Biochemist: Which surface of the target does the binder cover?

Structural biologist: A largely helical face of a bacterial HicA family toxin, where hydrophobic side chains lie among lysines. The structures and every effect on binding are computed; nothing is measured.

Biochemist: Here is the target: MGKVEKVLKKWGTKPTEVSRDEVVNILKRFGFEFDFKKGSHIVVRHTKLINQANFGALGEFTVPTKKGRTVKGFYLKEILVAISIVKGDE

And the starting nanobody, numbered sequentially rather than by an antibody scheme: QVQLVESGGGLVRPGGSLRLSCAASGSTSSIDIYGWYRQAPGKQRELVARIIYDDILNYADSVKGRFTISRDNAKNAVYLQMNSLKPEDTAVYYCNANSFDPDFPGYWGQGTQVTVSS

Modelled complex:
């Protein structure tokens, strides 16, 4: 089992929070783009998300961070859905 | 290798219900993601519903509130309960299995026809 798969299985166990850097590193592996302009919020984009449910015409979603360091586990569901769309449309 | 077999399709009147089943066999322990997709004539295949691991659910907007995806791990089965069916739900429905592993090729069933007609 690779490092990416191990991390994603951990996210599936519904942790309270994870490192922001862990989230960014995983999303980079799947080709996501980022905009860090909104302080502790990260705007995440991928062309395969365009016009998908909950991602809109720009194919994006926002990941709030706690003090720029961690992501609450609540947001990991949407991230896993986003990755599954990108992986499934290969 | 994974094999997927869909069943439960058929002809139903608008407002009716159908339950689709997908039986998975083979190397099923590495599957992270099951999905139902559909393709109507002349259209591209589209997502209907996805279940990630056991309980992370994702639905197309057009089916939210009417369709429910579920799985039974003991039977290696995935289901799509379809209620309040409409003529626009007419399509071939396909079961899909996938993994977050980049080397996992994704697997598709052969499809089951659903026809919603007066």
């Amino acid at each position: 089992m690779g490092k990416v798969e191990k991390v994603l299985k951990k996210w599936g166990t519904k942790p309270t929070e994870v490192s922001r850097d862990e989230v960014v590193n995983i999303l980079k592996r799947f080709g996501f783009e980022f905009d860090f302009k909104k302080g502790s919020h990260i705007v995440v984009r991928h062309t395969k998300l365009i016009n998908q449910a909950n991602f809109g015409a720009l194919g994006e979603f926002t990941v709030p961070t706690k003090k720029g360091r961690t992501v609450k586990g609540f947001y990991l569901k949407e991230i896993l859905v986003a990755i599954s769309i990108v992986k499934g449309d290969e | 290798q994974v094999q997927l077999v869909e069943s439960g399709g058929g002809l139903v009147r608008p407002g009716g219900s159908l339950r689709l089943s997908c039986a998975a066999s083979g190397s099923t322990s590495s599957i992270d993601i099951y999905g139902w997709y559909r393709q109507a004539p002349g259209k591209q295949r589209e997502l209907v519903a996805r279940i990630i691991y056991d309980d992370i659910l994702n639905y197309a907007d057009s089916v939210k509130g009417r369709f429910t995806i579920s799985r039974d791990n003991a039977k290696n089965a995935v289901y799509l309960q379809m209620n309040s069916l409409k003529p626009e739900d007419t399509a071939v429905y396909y079961c899909n299995a996938n993994s977050f592993d980049p080397d996992f090729p994704g697997y598709w069933g052969q499809g089951t026809q659903v026809t919603v007609s007066s």

What does the first trial, I52W with D101K, do?

Structural biologist: It ranks far lower, with no reliable binding arrangement. Ile52, in CDR2, normally rests against the target's Leu80, Val81 and Ser84, where tryptophan may be too bulky. Lys101, in CDR3, would remove a like-charge pairing with target Glu5, but the two effects cannot be separated.

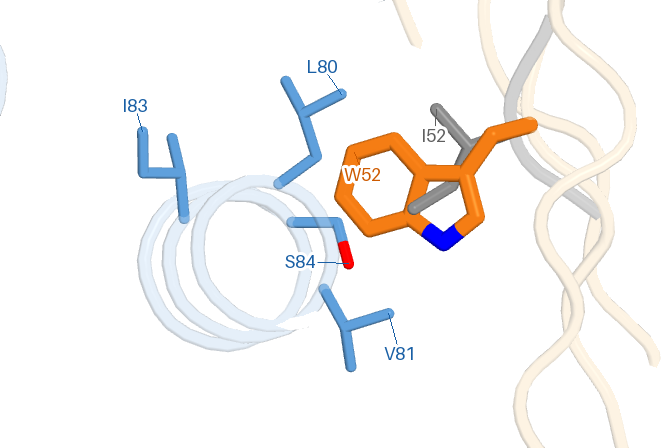
I52W overlaid on the earlier pose near Leu80, Val81 and Ser84, with the old side chain gray, the new one orange and target residues blue. Only one of the repeated predictions is pictured each time, with dashes for its possible hydrogen bonds; the discussion ignores those that don't recur across predictions.

Biochemist: And N58Y, in CDR2?

Structural biologist: It is predicted to be tolerated. Asn58 touches target Val81; tyrosine also reaches Ile85 and hydrogen-bonds to the Ala53 backbone. The broader contact brings no clear advantage, so the starting design remains the incumbent.

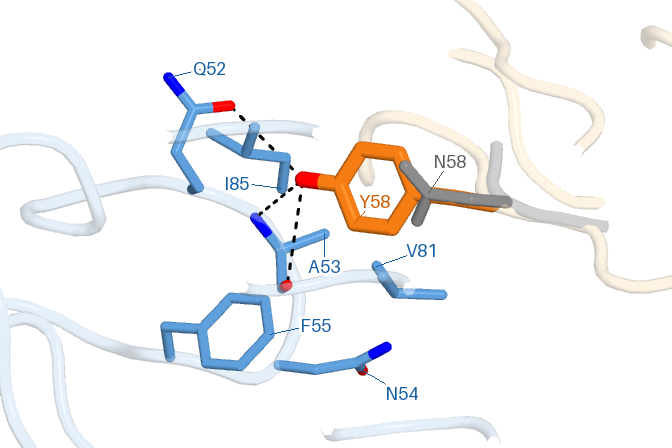
N58Y beside target Ala53, Val81 and Ile85.

Biochemist: What about I52Y?

Structural biologist: A large predicted loss, and the complex cannot be modelled with confidence. This substitution stands alone, suggesting that the spot against target Val81 and Ser84 suits a compact aliphatic side chain better than a ring.

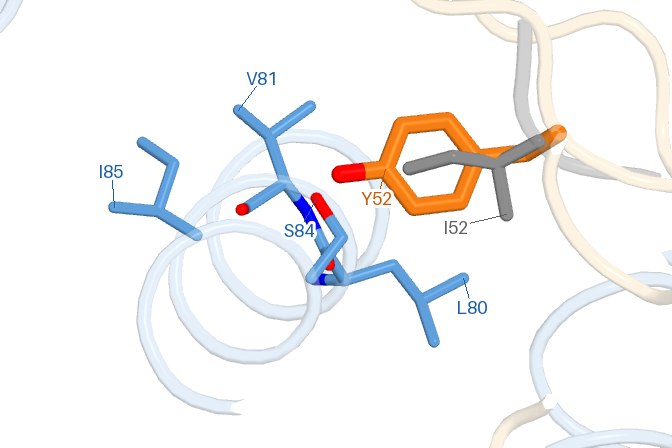
I52Y overlaid on the earlier pose near target Leu80, Val81 and Ser84.

Biochemist: Suppose Y53F accompanies N58Y.

Structural biologist: Predicted binding is stronger, and this becomes the incumbent. In CDR2, Phe53 gives up tyrosine's hydrogen bonding to the backbone of target Leu8 and Lys9, but still lies against them and Gly12, and adds Leu80. Tyr58 again reaches target Ala53 and Ile85. Since N58Y alone is neutral, removing the hydroxyl from a fairly nonpolar site probably helps, though it may need Tyr58 too.

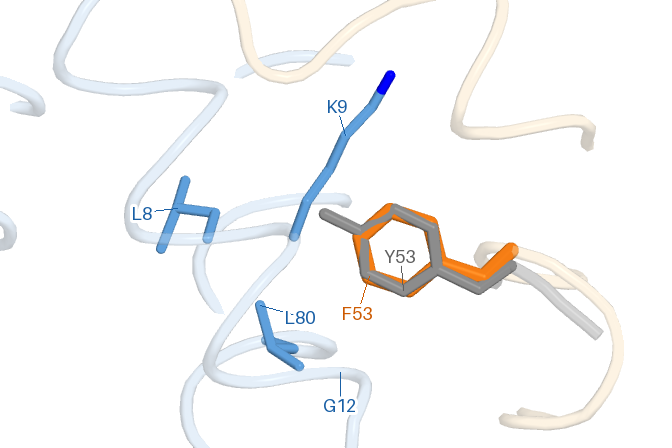
Y53F among target Leu8, Lys9, Gly12 and Leu80.

Biochemist: How do D101Y and P102F fare in CDR3?

Structural biologist: The ranking hardly moves. Tyr101 drops the like charge near target Glu5 and touches Lys9, while Phe102 trades proline's contact with target Val4 for Met1 and Phe30. Binder Ser99 and Phe100 lose their contacts with Glu5, perhaps offsetting any benefit.

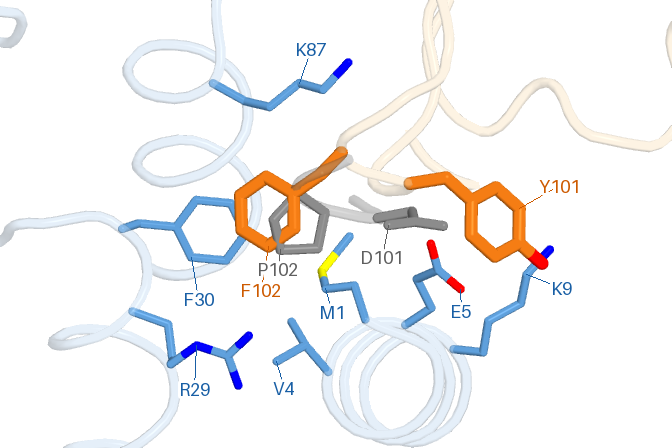
D101Y and P102F near target Met1, Val4, Glu5, Lys9 and Phe30.

Biochemist: Take I52H with I56Y, both in CDR2.

Structural biologist: The pair is computed to be highly unfavorable, leaving the pose uncertain. The isoleucines normally cover target Val81, Ser84 and Lys77. Another ring at position 52 fits the earlier pattern, but Tyr56 could contribute.

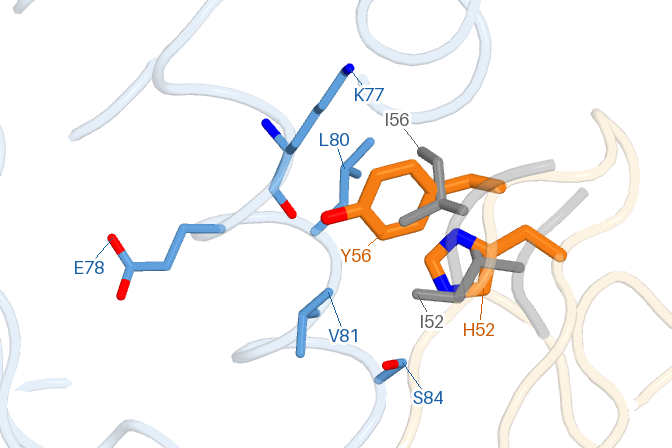
I52H and I56Y near target Lys77, Val81 and Ser84.

Biochemist: What comes of D32R with N98Q?

Structural biologist: No appreciable predicted change. In CDR1, Asp32 forms a salt bridge with target Lys9 but sits near Glu5; arginine loses the bridge and faces a like charge in Lys9. In CDR3, Gln98 keeps a hydrogen bond to target Lys87 and adds contact with Gly88. The bridge seems dispensable, unless glutamine compensates.

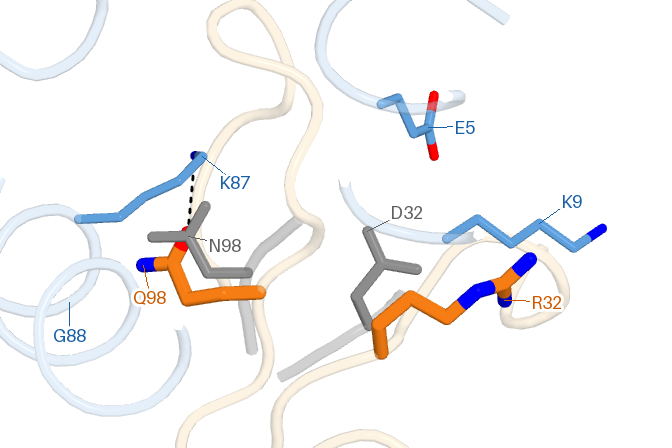
N98Q and D32R near target Glu5, Lys9, Lys87 and Gly88.

Biochemist: And F53A?

Structural biologist: It ranks level with the incumbent. Alanine abandons target Leu8, Lys9 and Leu80 and only grazes Gly12. Binder Phe100 picks up Lys9, but the contacts don't fully explain the tolerance. The ring at 53 appears optional.

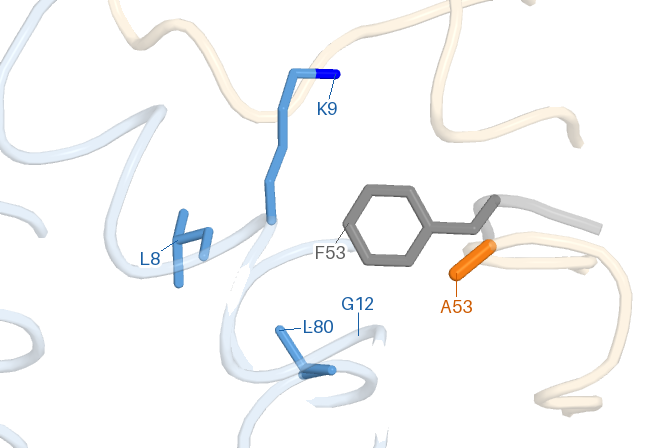
F53A beside target Leu8, Lys9, Gly12 and Leu80.

Biochemist: What does P102R do?

Structural biologist: It is predicted to be neutral. Arginine leaves target Val4, meets Phe30 and hydrogen-bonds to the Arg29 backbone. Repulsion from Arg29's positive charge may cancel those additions.

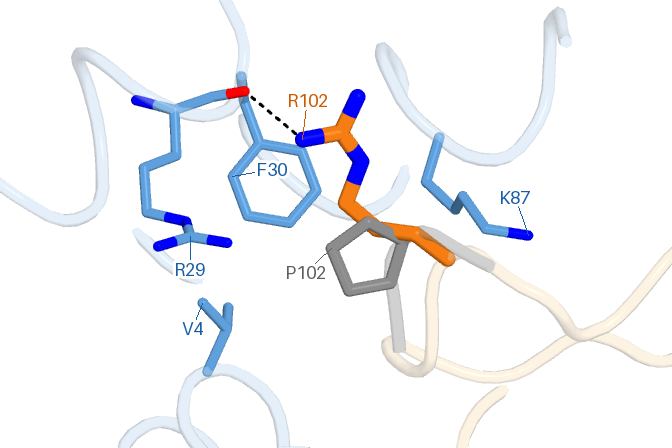
P102R near target Val4, Arg29 and Phe30.

Biochemist: How about Y58M with F104Y?

Structural biologist: Predicted binding is essentially unchanged. Met58 loses the hydrogen bond to target Ala53 but still covers Val81 and Ile85, so that bond looks inessential. In CDR3, residue 104 bonds to target Lys87 through its backbone, which tyrosine preserves.

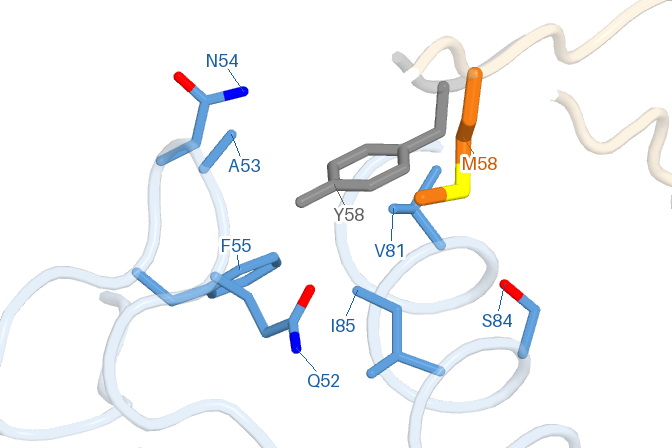
Y58M near target Ala53, Val81 and Ile85.

Biochemist: And P102L?

Structural biologist: A predicted gain, giving a new incumbent. Where proline touches target Val4, leucine settles against Arg29 and Phe30. Phenylalanine, paired with D101Y, and arginine also reach Phe30 without benefit, so the advantage plausibly lies in a moderately sized, uncharged side chain.

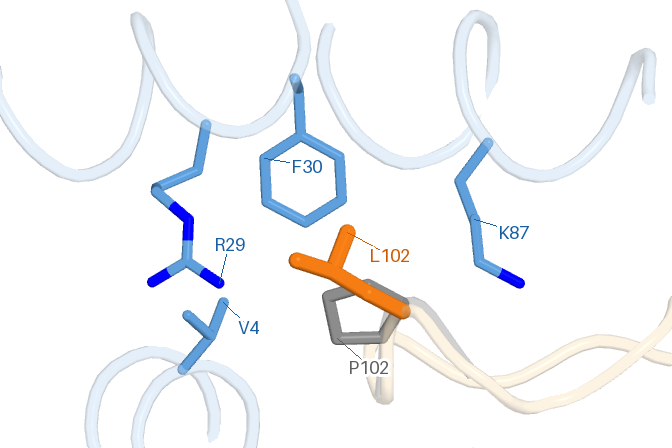
P102L near target Val4, Arg29 and Phe30.

Biochemist: What happens with Y59S and S99D?

Structural biologist: They are predicted to be severely damaging. Residue 59, in CDR2, only brushes target Ala53 either way. Asp99 keeps its backbone bond to target Lys87 but loses serine's hydrogen bond to Glu5, which binder Asp32 and Phe100 also stop touching. Repulsion between Asp99 and Glu5 is plausible, though Tyr59 might support the nanobody's own structure.

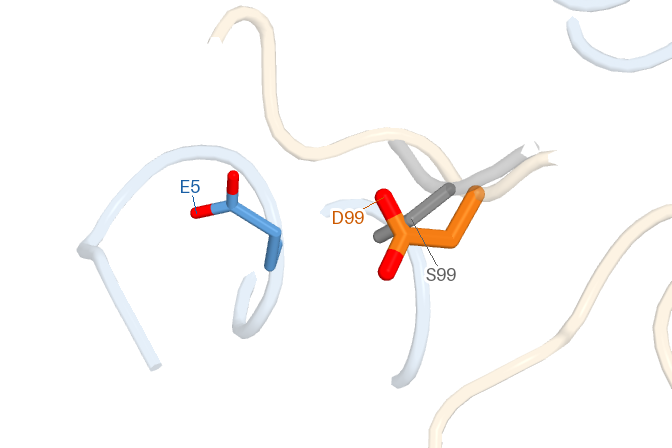
S99D beside target Glu5.

Biochemist: Consider D32E with R50K.

Structural biologist: This ranks higher and takes over as incumbent. The longer Glu32 keeps the salt bridge and also lies along target Lys9, though still near Glu5. Lys50, in CDR2, adds target Ile85 to arginine's contact with Ser84, and binder Tyr58 gains target Phe55. Closer packing with the same charges may explain it, but neither substitution is isolated.

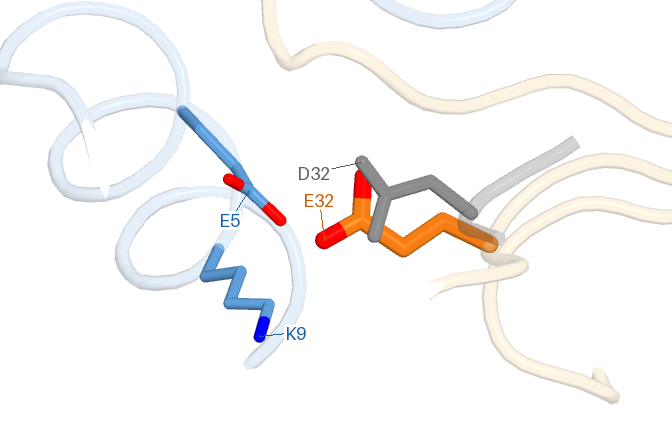
D32E beside target Glu5 and Lys9.

Biochemist: What of I56R with F104Y?

Structural biologist: Predicted binding is much weaker, and no trustworthy pose emerges. Ile56 normally leans on target Lys77, where arginine would bring positive charges together. F104Y is tolerated alongside Y58M, so suspicion falls on Arg56, without proof.

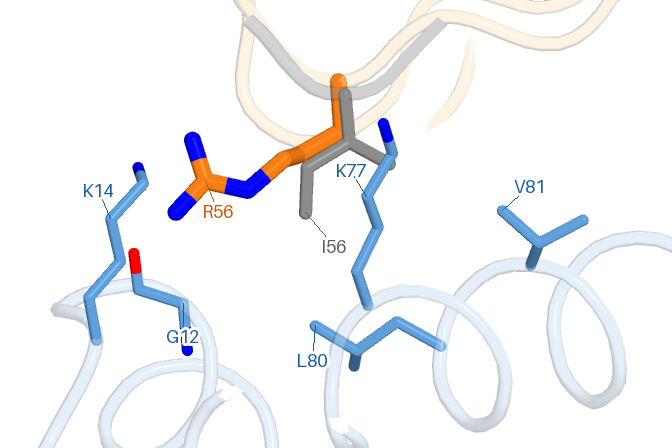
I56R overlaid on the earlier pose near target Lys14, Lys77 and Leu80.

Biochemist: And L57F, in CDR2?

Structural biologist: It ranks about the same. Leucine skims target Lys77 and phenylalanine skims Val81, so this position seems peripheral.

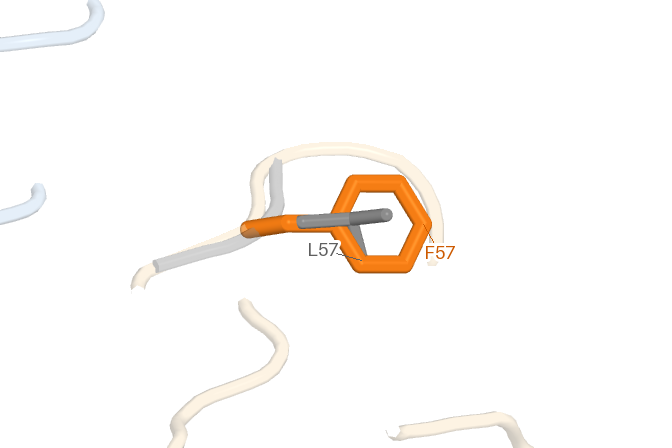
L57F, with no target residue close enough to be drawn.

Biochemist: How does S99L with F100Y turn out?

Structural biologist: The pair is predicted to be tolerated. Leu99 retains the backbone bond to target Lys87, which needs no particular side chain. Tyr100 keeps phenylalanine's place among target Glu5, Leu8, Leu80, Ile83 and Ser84, adding a hydrogen bond to the Leu80 backbone.

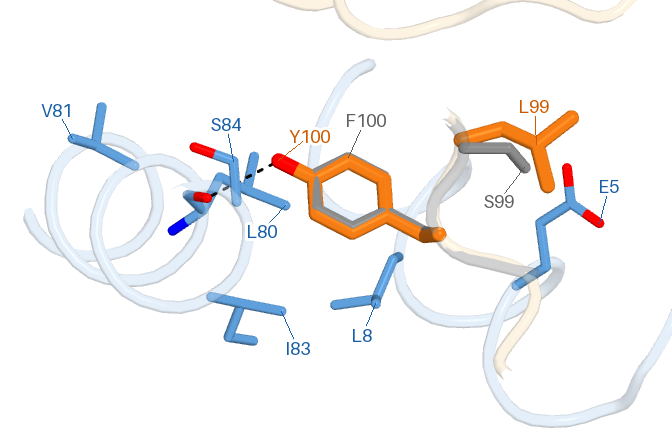
F100Y and S99L near target Glu5, Leu8, Leu80, Ile83 and Ser84.

Biochemist: What about I33L with N98L?

Structural biologist: That is computed to be unfavorable. Leu33, in CDR1, still touches target Ser84, while Leu98 contacts Lys87 without asparagine's hydrogen bond. Glutamine keeps that bond and is tolerated alongside D32R, so losing the polar partner is a likely cause, though Leu33 may share responsibility.

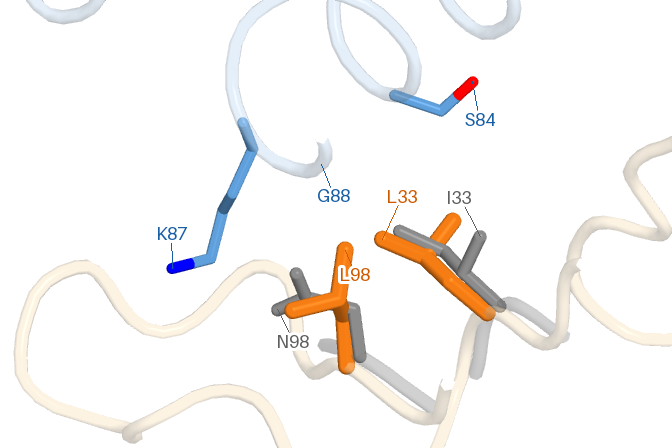
N98L and I33L near target Ser84, Lys87 and Gly88.

Biochemist: And F100Y by itself?

Structural biologist: Neither a predicted gain nor a loss. The ring keeps its neighbors and again bonds to the backbone of target Leu80. That bond may merely repay the cost of taking the hydroxyl out of water.

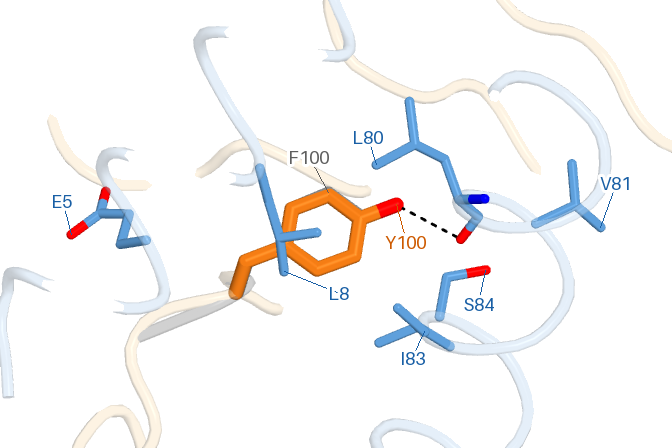
F100Y among target Glu5, Leu8, Leu80, Ile83 and Ser84.

Biochemist: Which design is best overall?

Structural biologist: The one carrying D32E, R50K, Y53F, N58Y and P102L. It ranks far above the start, with a confidently modelled interface: QVQLVESGGGLVRPGGSLRLSCAASGSTSSIEIYGWYRQAPGKQRELVAKIIFDDILYYADSVKGRFTISRDNAKNAVYLQMNSLKPEDTAVYYCNANSFDLDFPGYWGQGTQVTVSS

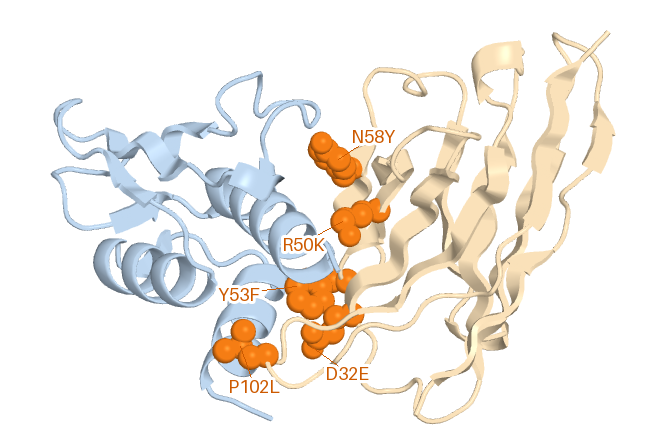
The final complex, with the target pale blue, the binder pale orange and side chains that differ from the start as orange spheres.

Biochemist: So what does this target want from a binder?

Structural biologist: The predictions favor nonpolar coverage of the helical face: compact Ile52 against target Val81 and Ser84, an aromatic ring at 100 against Leu8, Leu80 and Ile83, and leucine at 102 beside Val4 and Phe30. Phe53 with Tyr58 is favored, although each can be replaced, as is Glu32 with Lys50. Around the edge, the best design pairs Glu32 and Asp55 with target Lys9 and Lys14, and offers Lys87 an amide at 98 and the backbone at 99 and 104.

The clearest thing to avoid is a ring at 52. Less certainly, since they come from paired substitutions, the predictions argue against positive charge at 56, negative charge at 99 and a nonpolar residue at 98. An extra hydrogen bond alone is no assurance of stronger predicted binding.